# Minibinder design against a Metallosphaera hydrogenase maturation protease

Target sequence: MRLIGVGNELHGDEGGRIVEDFGGLFIGPNLDAMDELMRDEDEVIVVDSAKSVRFLVLGLEEIYPGVLSYSELEEYLMRARMRGVKAKVTIVAFSRGHEGEARCFLTCLLSRRST

Starting binder sequence: SKEFDRIMDANKARLAEEILEMFRSLGAKDNPTLASALQSSLDDIEAFVKSQGFDDAVKTTQEVKAKIEAELNS

Predicted structure:
């Protein structure tokens, strides 16, 4: 399992950086790294800020336009769905003021995986 | 198109069901912050699917919300 944080730091979109507190990697806007980071993983958790929801967890099949702050990530993930990826991809999205919910979810998820 | 809307309706109904599964598997009954977060997710899903006329997703989301409320009050 791998935690990947995404966001365009130049536009103040750093919500995905919370993954660093959980041993994840913040890649900023660098989506070219995603294919390699997802290779050989059974599960990938992608964390980004949201623009249309307070807090939401999506599977790759449920992604839809206008949720994430980083629209290029939405395009990447929709293409990844179409080509089929080996990893189970989970997207965690949260708006400003809802970081605590995202942290709570990641804490609980990682506790379950450690058993 | 109507076919696309039917697919989206089914996908959002599945999303609501997955939130119930997360509520149970992550122990959200005993975690008020997580329970509140998942309930907020369902409220946002409900608003979206109502705005789109996704009738099956509306019904499923409302059923999930009721199940979570019942488990929190048990």
């Amino acid at each position: 399992m791998r935690l990947i944080g995404v966001g365009n730091e130049l536009h103040g979109d750093e919500g995905g950086r919370i993954v660093e507190d959980f041993g994840g990697l913040f890649i900023g806007p660098n989506l070219d790294a995603m294919d390699e980071l997802m290779r050989d993983e059974d599960e990938v958790i992608v964390v980004d800020s949201a623009k249309s929801v307070r807090f939401l967890v999506l599977g790759l099949e449920e992604i839809y336009p206008g949720v994430l702050s980083y629209s290029e990530l939405e395009e990447y993930l929709m293409r990844a769905r179409m080509r089929g990826v080996k990893a189970k991809v989970t997207i965690v999205a949260f708006s400003r003021g809802h970081e605590g919910e995202a942290r709570c979810f990641l804490t609980c998820l990682l506790s379950r995986r450690s058993t | 198109s109507k076919e696309f809307d039917r697919i989206m309706d089914a996908n959002k109904a599945r999303l609501a069901e997955e939130i119930l599964e997360m509520f149970r598997s992550l122990g959200a009954k005993d975690n008020p912050t997580l329970a509140s977060a998942l309930q907020s997710s369902l409220d946002d899903i409900e608003a979206f699917v109502k705005s789109q006329g996704f009738d099956d997703a509306v019904k499923t989301t409302q059923e999930v919300k009721a199940k979570i409320e019942a488990e929190l009050n048990s």

All structures and effects on binding described here were predicted by computer, and none was measured in the laboratory.

## 1. D43A

The binder mutation D43A gave a poorer predicted binder than the starting design, which remained the reference (the best design so far). D43, on the binder's second helix, had only grazed target R54, yet the alanine candidate could not be placed reliably on the target. So faint a contact does not readily explain the loss.

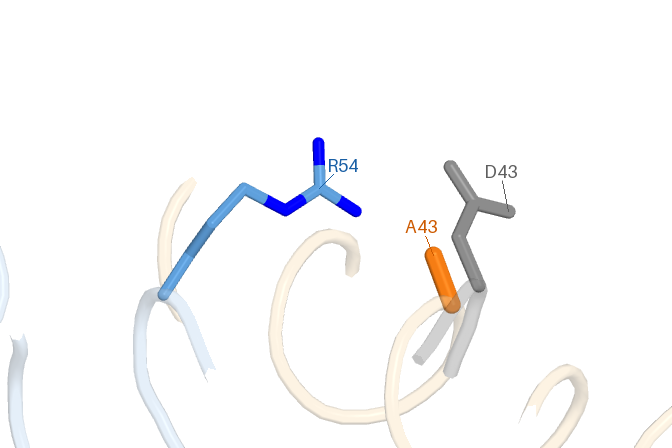
D43A beside target R54, with the old side chain in gray, the new one in orange and target residues in blue. Dashes in these pictures mark polar contacts in a single prediction; some don't hold up in repeat predictions, and the text doesn't count them.

## 2. L38M

With L38M, also on helix 2, the modelled interface deteriorated. Leucine had made marginal contact with target F55, and methionine left the binding mode uncertain. The more flexible side chain may have supported the helix packing less well.

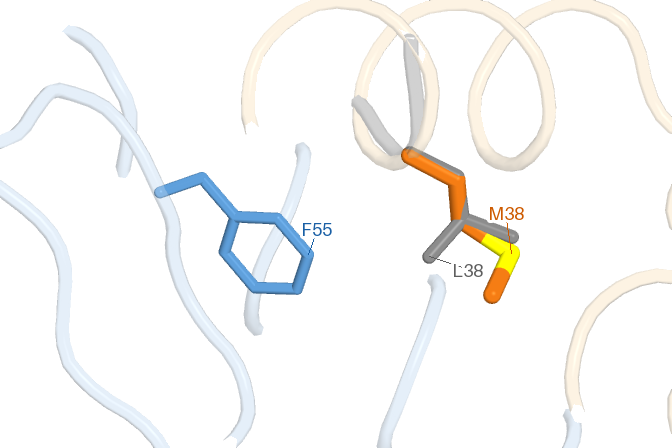
L38M with target F55.

## 3. Q52K

Q52K was expected to enhance affinity greatly, and this candidate became the reference. Neither glutamine nor lysine held a steady contact with the target from this position at the end of helix 2, so the contacts leave the gain unexplained.

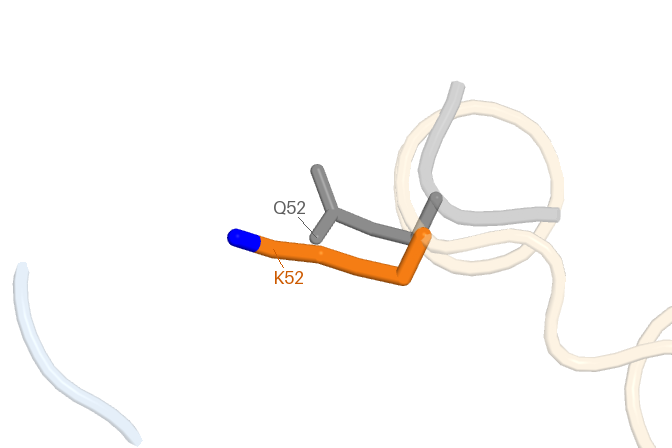
Q52K, with no target residue near enough to be shown.

## 4. A37S

A37S made a much poorer predicted binder. The alanine, on helix 2, had rested against target F55 and E101, whereas the serine candidate had no dependable pose. A hydroxyl group is probably costly in a snug space beside an aromatic ring, where it may lose water without finding a hydrogen-bond partner.

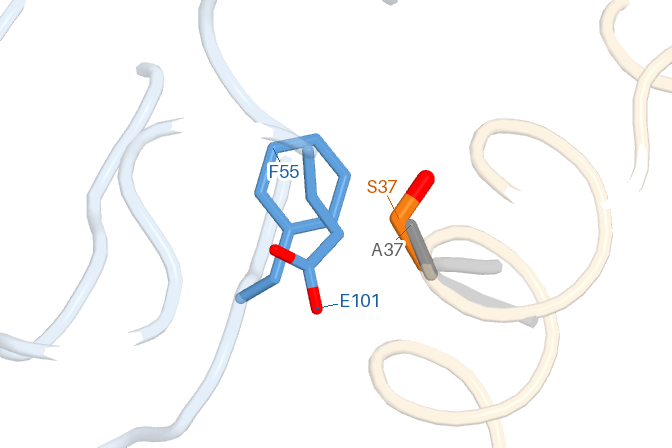
A37S with target F55 and E101.

## 5. L15R

L15R, on helix 1, was expected to reduce affinity and was not kept. Leucine had packed against target L58 and E62. Arginine retained both contacts, reached target V57 and formed a salt bridge with E62, but binder I45 lost its contact with target L56. That loss may have offset the new charge pair in this background.

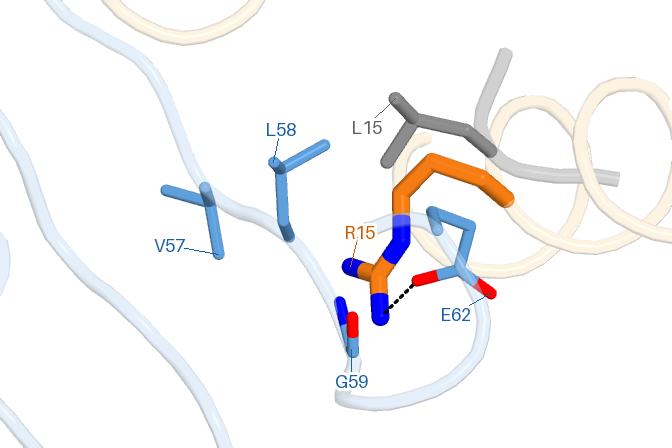
L15R with target V57, L58, G59 and E62.

## 6. D44N

The modelled interface deteriorated sharply with D44N. From helix 2, the aspartate had packed against target V53 and engaged target R54 through both a backbone hydrogen bond and a salt bridge. With asparagine, no reliable pose emerged. The two side chains are nearly the same shape, which suggests that the charged carboxylate was what mattered.

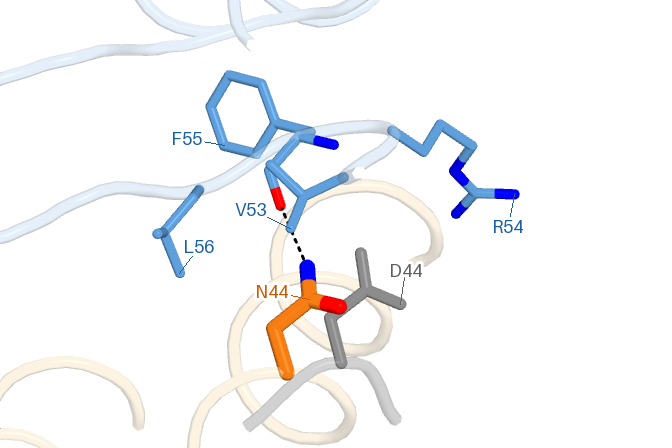
D44N with target V53, R54, F55 and L56.

## 7. F48S

F48S was expected to reduce affinity severely. The phenylalanine, late in helix 2, had lain against Y64 in a target loop, and the serine candidate could not be positioned with confidence. A small polar residue presumably could not replace the broad nonpolar face of the ring.

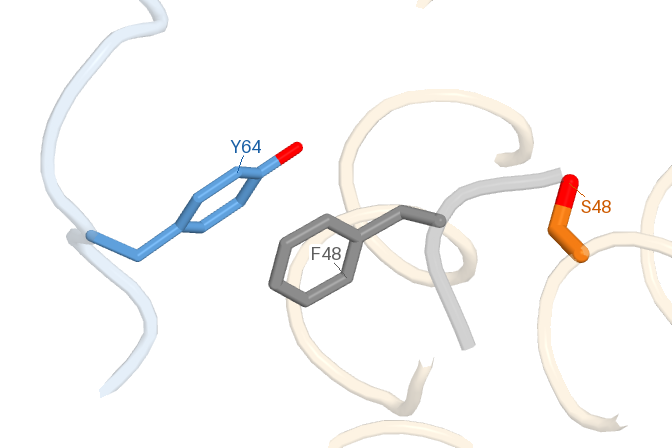
F48S near target Y64, with the variant laid onto the earlier design's pose.

## 8. K12F

K12F produced a better predicted binder and was carried forward with Q52K as the new reference. On helix 1, lysine had hydrogen-bonded to the backbone of target E62 and packed against target Y64, while phenylalanine simply packed against E62.

The surroundings shifted too. Binder F4, M8 and T33 gained contacts with target Y64, E62 and E101, respectively. Binder E18 no longer sat close to the like-charged E62, and binder S41 lost a hydrogen bond to the backbone of target F55. Broader packing and less repulsion plausibly outweighed the lost hydrogen bonds.

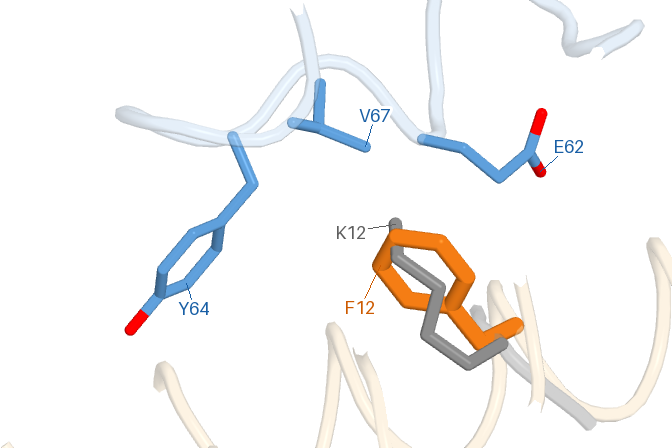
K12F with target E62, Y64 and V67.

## 9. L26Q

L26Q yielded a far poorer predicted binder. At the end of helix 1, leucine had packed against C108 and R112 of a target helix, but glutamine kept only the contact with R112. The patch around the cysteine appears to need a nonpolar cover, which an amide supplies poorly.

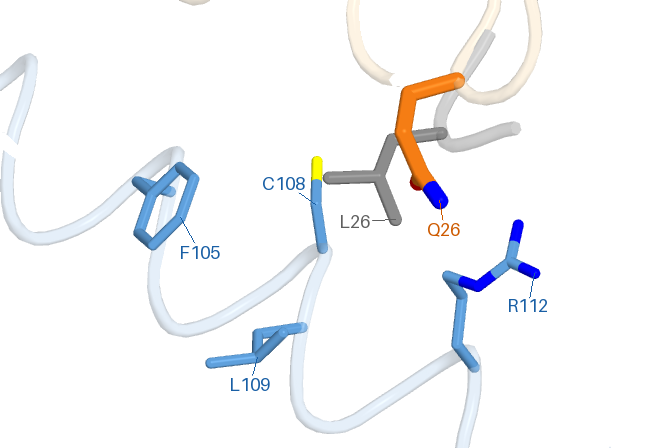
L26Q with target F105, C108, L109 and R112.

## 10. L34E

Under L34E the modelled interface deteriorated badly. This leucine, early in helix 2, had covered target F105 and C108, and glutamate left no trustworthy pose. Burying a negative charge against these hydrophobic residues was the likely penalty.

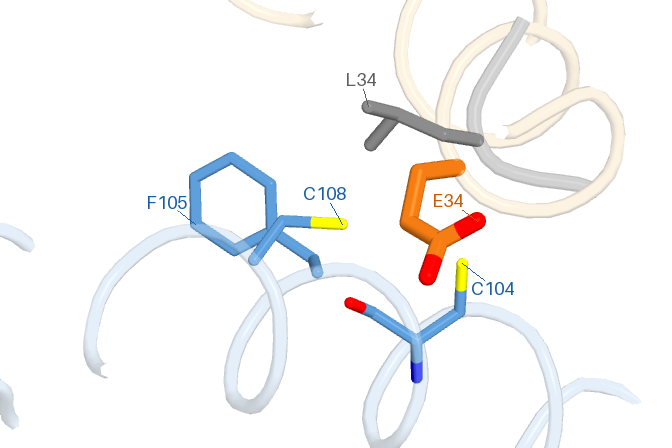
L34E near target C104, F105 and C108, with the variant laid onto the earlier design's pose.

## 11. K52M

K52M left predicted affinity about the same, so the reference kept its lysine. In this reference K52 did pack against target Y64, and methionine did likewise. The long nonpolar stretch common to both side chains seems to have been sufficient, with no evident need for the positive charge.

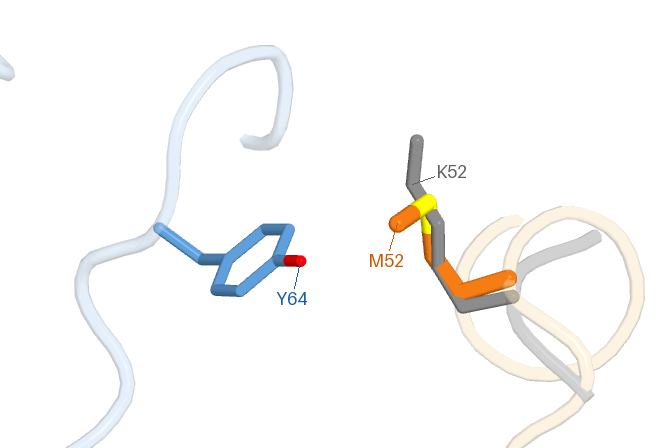
K52M with target Y64.

## 12. S41N

A large drop in affinity was expected from S41N, in the middle of helix 2. Serine had packed against target F55, shared a backbone-to-backbone hydrogen bond with it, and hydrogen-bonded to the backbone of target V57. Asparagine kept all of these and added packing against target L56 and V57.

Elsewhere, binder D44 gained packing against target R54, while binder L26 lost target C108. The larger side chain may have wedged the helix against the target strand and loosened the hydrophobic patch, despite its extra local contacts.

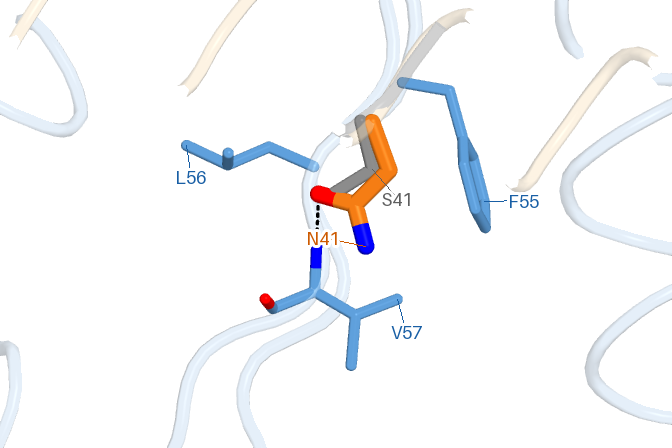
S41N with target F55, L56 and V57.

## 13. D43Q

With D43Q the modelled interface was essentially unchanged in quality, and the mutation was not adopted. In this reference D43 formed a salt bridge with target R54. Glutamine only brushed that arginine, while binder D44 gained packing against it. Taken with D43A, this suggests that position 43 could do without its charge but preferred a polar side chain longer than alanine, although the two were tested in different backgrounds.

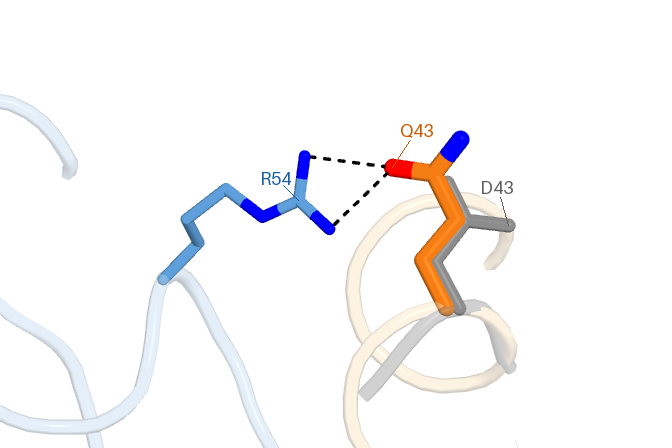
D43Q with target R54.

## 14. L15I

The conservative mutation L15I gave a much poorer predicted binder. Isoleucine contacted target L58 and E62 just as leucine had, and binder N11 gained packing against E62, so the contacts do not account for the result. Isoleucine branches next to the backbone, which may have suited the helix or the available space less well.

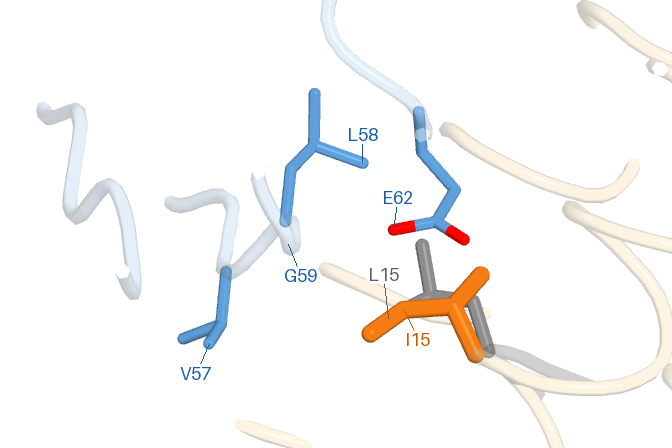
L15I with target V57, L58, G59 and E62.

## 15. N11P

N11P was expected to reduce affinity. The asparagine, on helix 1, had hydrogen-bonded to the backbone of target E61, whereas proline only skimmed target E61 and E62. Binder E18 again came close to the like-charged E62, and binder F54 lost its contact with target Y64. Proline cannot donate a hydrogen bond and tends to kink helices, and either property could have contributed.

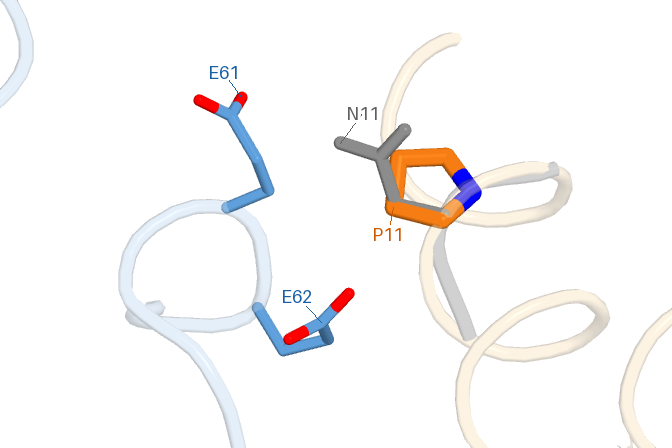
N11P with target E61 and E62.

## 16. D44K

The modelled interface deteriorated markedly with D44K. Aspartate had packed against target V53, hydrogen-bonded to the backbone of target R54 and F55, and formed a salt bridge with R54. The lysine candidate adopted a different pose, in which K44 packed against target V57 and L58 and paired with target E62. As with D44N, removing the carboxylate apparently removed an anchor for the original binding mode.

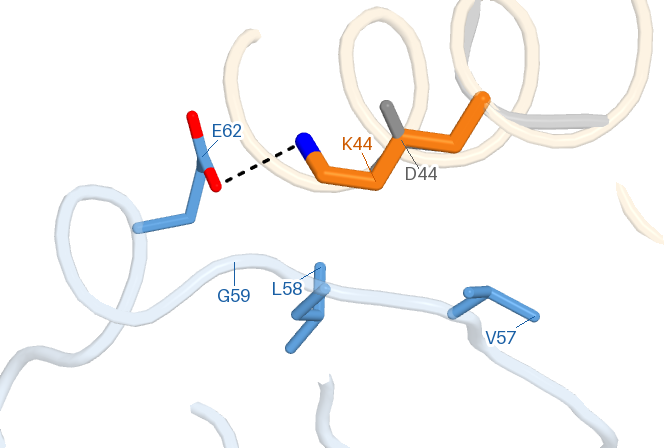
D44K with target V57, L58, G59 and E62, with the old binder laid onto the new pose.

## 17. L15R

Made on the reference that now carried K12F, L15R was a better predicted binder and became the new reference. Arginine preserved leucine's packing against target L58 and E62 and added a salt bridge with E62. Binder N11 also gained packing against target E61, and this time binder I45 kept its contact with target L56.

Only K12F separated this candidate from candidate 5. The earlier K12, one helical turn away and also engaging target E62, may have repelled the arginine or competed with it.

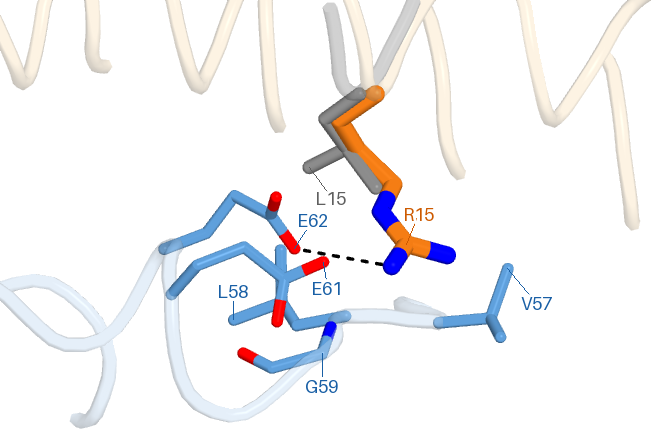
L15R with target V57, L58, G59, E61 and E62.

## The resulting design

The best design overall combined Q52K, K12F and L15R. It was a far better predicted binder than the starting design, and its interface was modelled with confidence.

Final binder sequence: SKEFDRIMDANFARRAEEILEMFRSLGAKDNPTLASALQSSLDDIEAFVKSKGFDDAVKTTQEVKAKIEAELNS

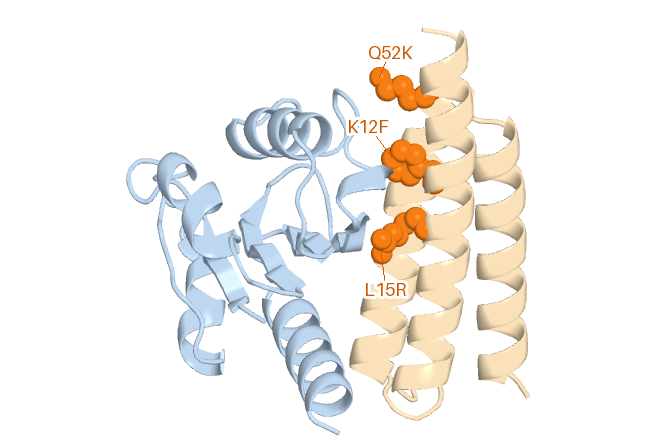
The final complex, with the target in pale blue, the binder in pale orange and the side chains that differ from the start as orange spheres.

## What the target wants from a binder

Along the target strand and adjoining loop, from V53 to V57, the predictions favored a close fit. Binder position 44 needed aspartate over neutral or positive replacements, position 41 the small serine over asparagine, and position 37 alanine over serine. Nearby, position 38 preferred leucine to methionine, and position 43 accepted aspartate or glutamine.

Over target F105 and C108, the predictions favored hydrophobic cover from binder L26 and L34, with binder M22 also contributing but untested. Around target Y64 they favored the aromatic binder F48 and a long side chain, lysine or methionine, at position 52. Near target E61 and E62, the preferred binder residues were a hydrogen-bonding N11, an aromatic F12 and R15, though the arginine helped only once F12 was present.

The changes to avoid, according to the predictions, are polar or charged residues on the hydrophobic contacts, extra bulk at position 41, loss of the carboxylate at 44, isoleucine at 15 and proline at 11. A new contact or salt bridge did not by itself ensure a better predicted binder.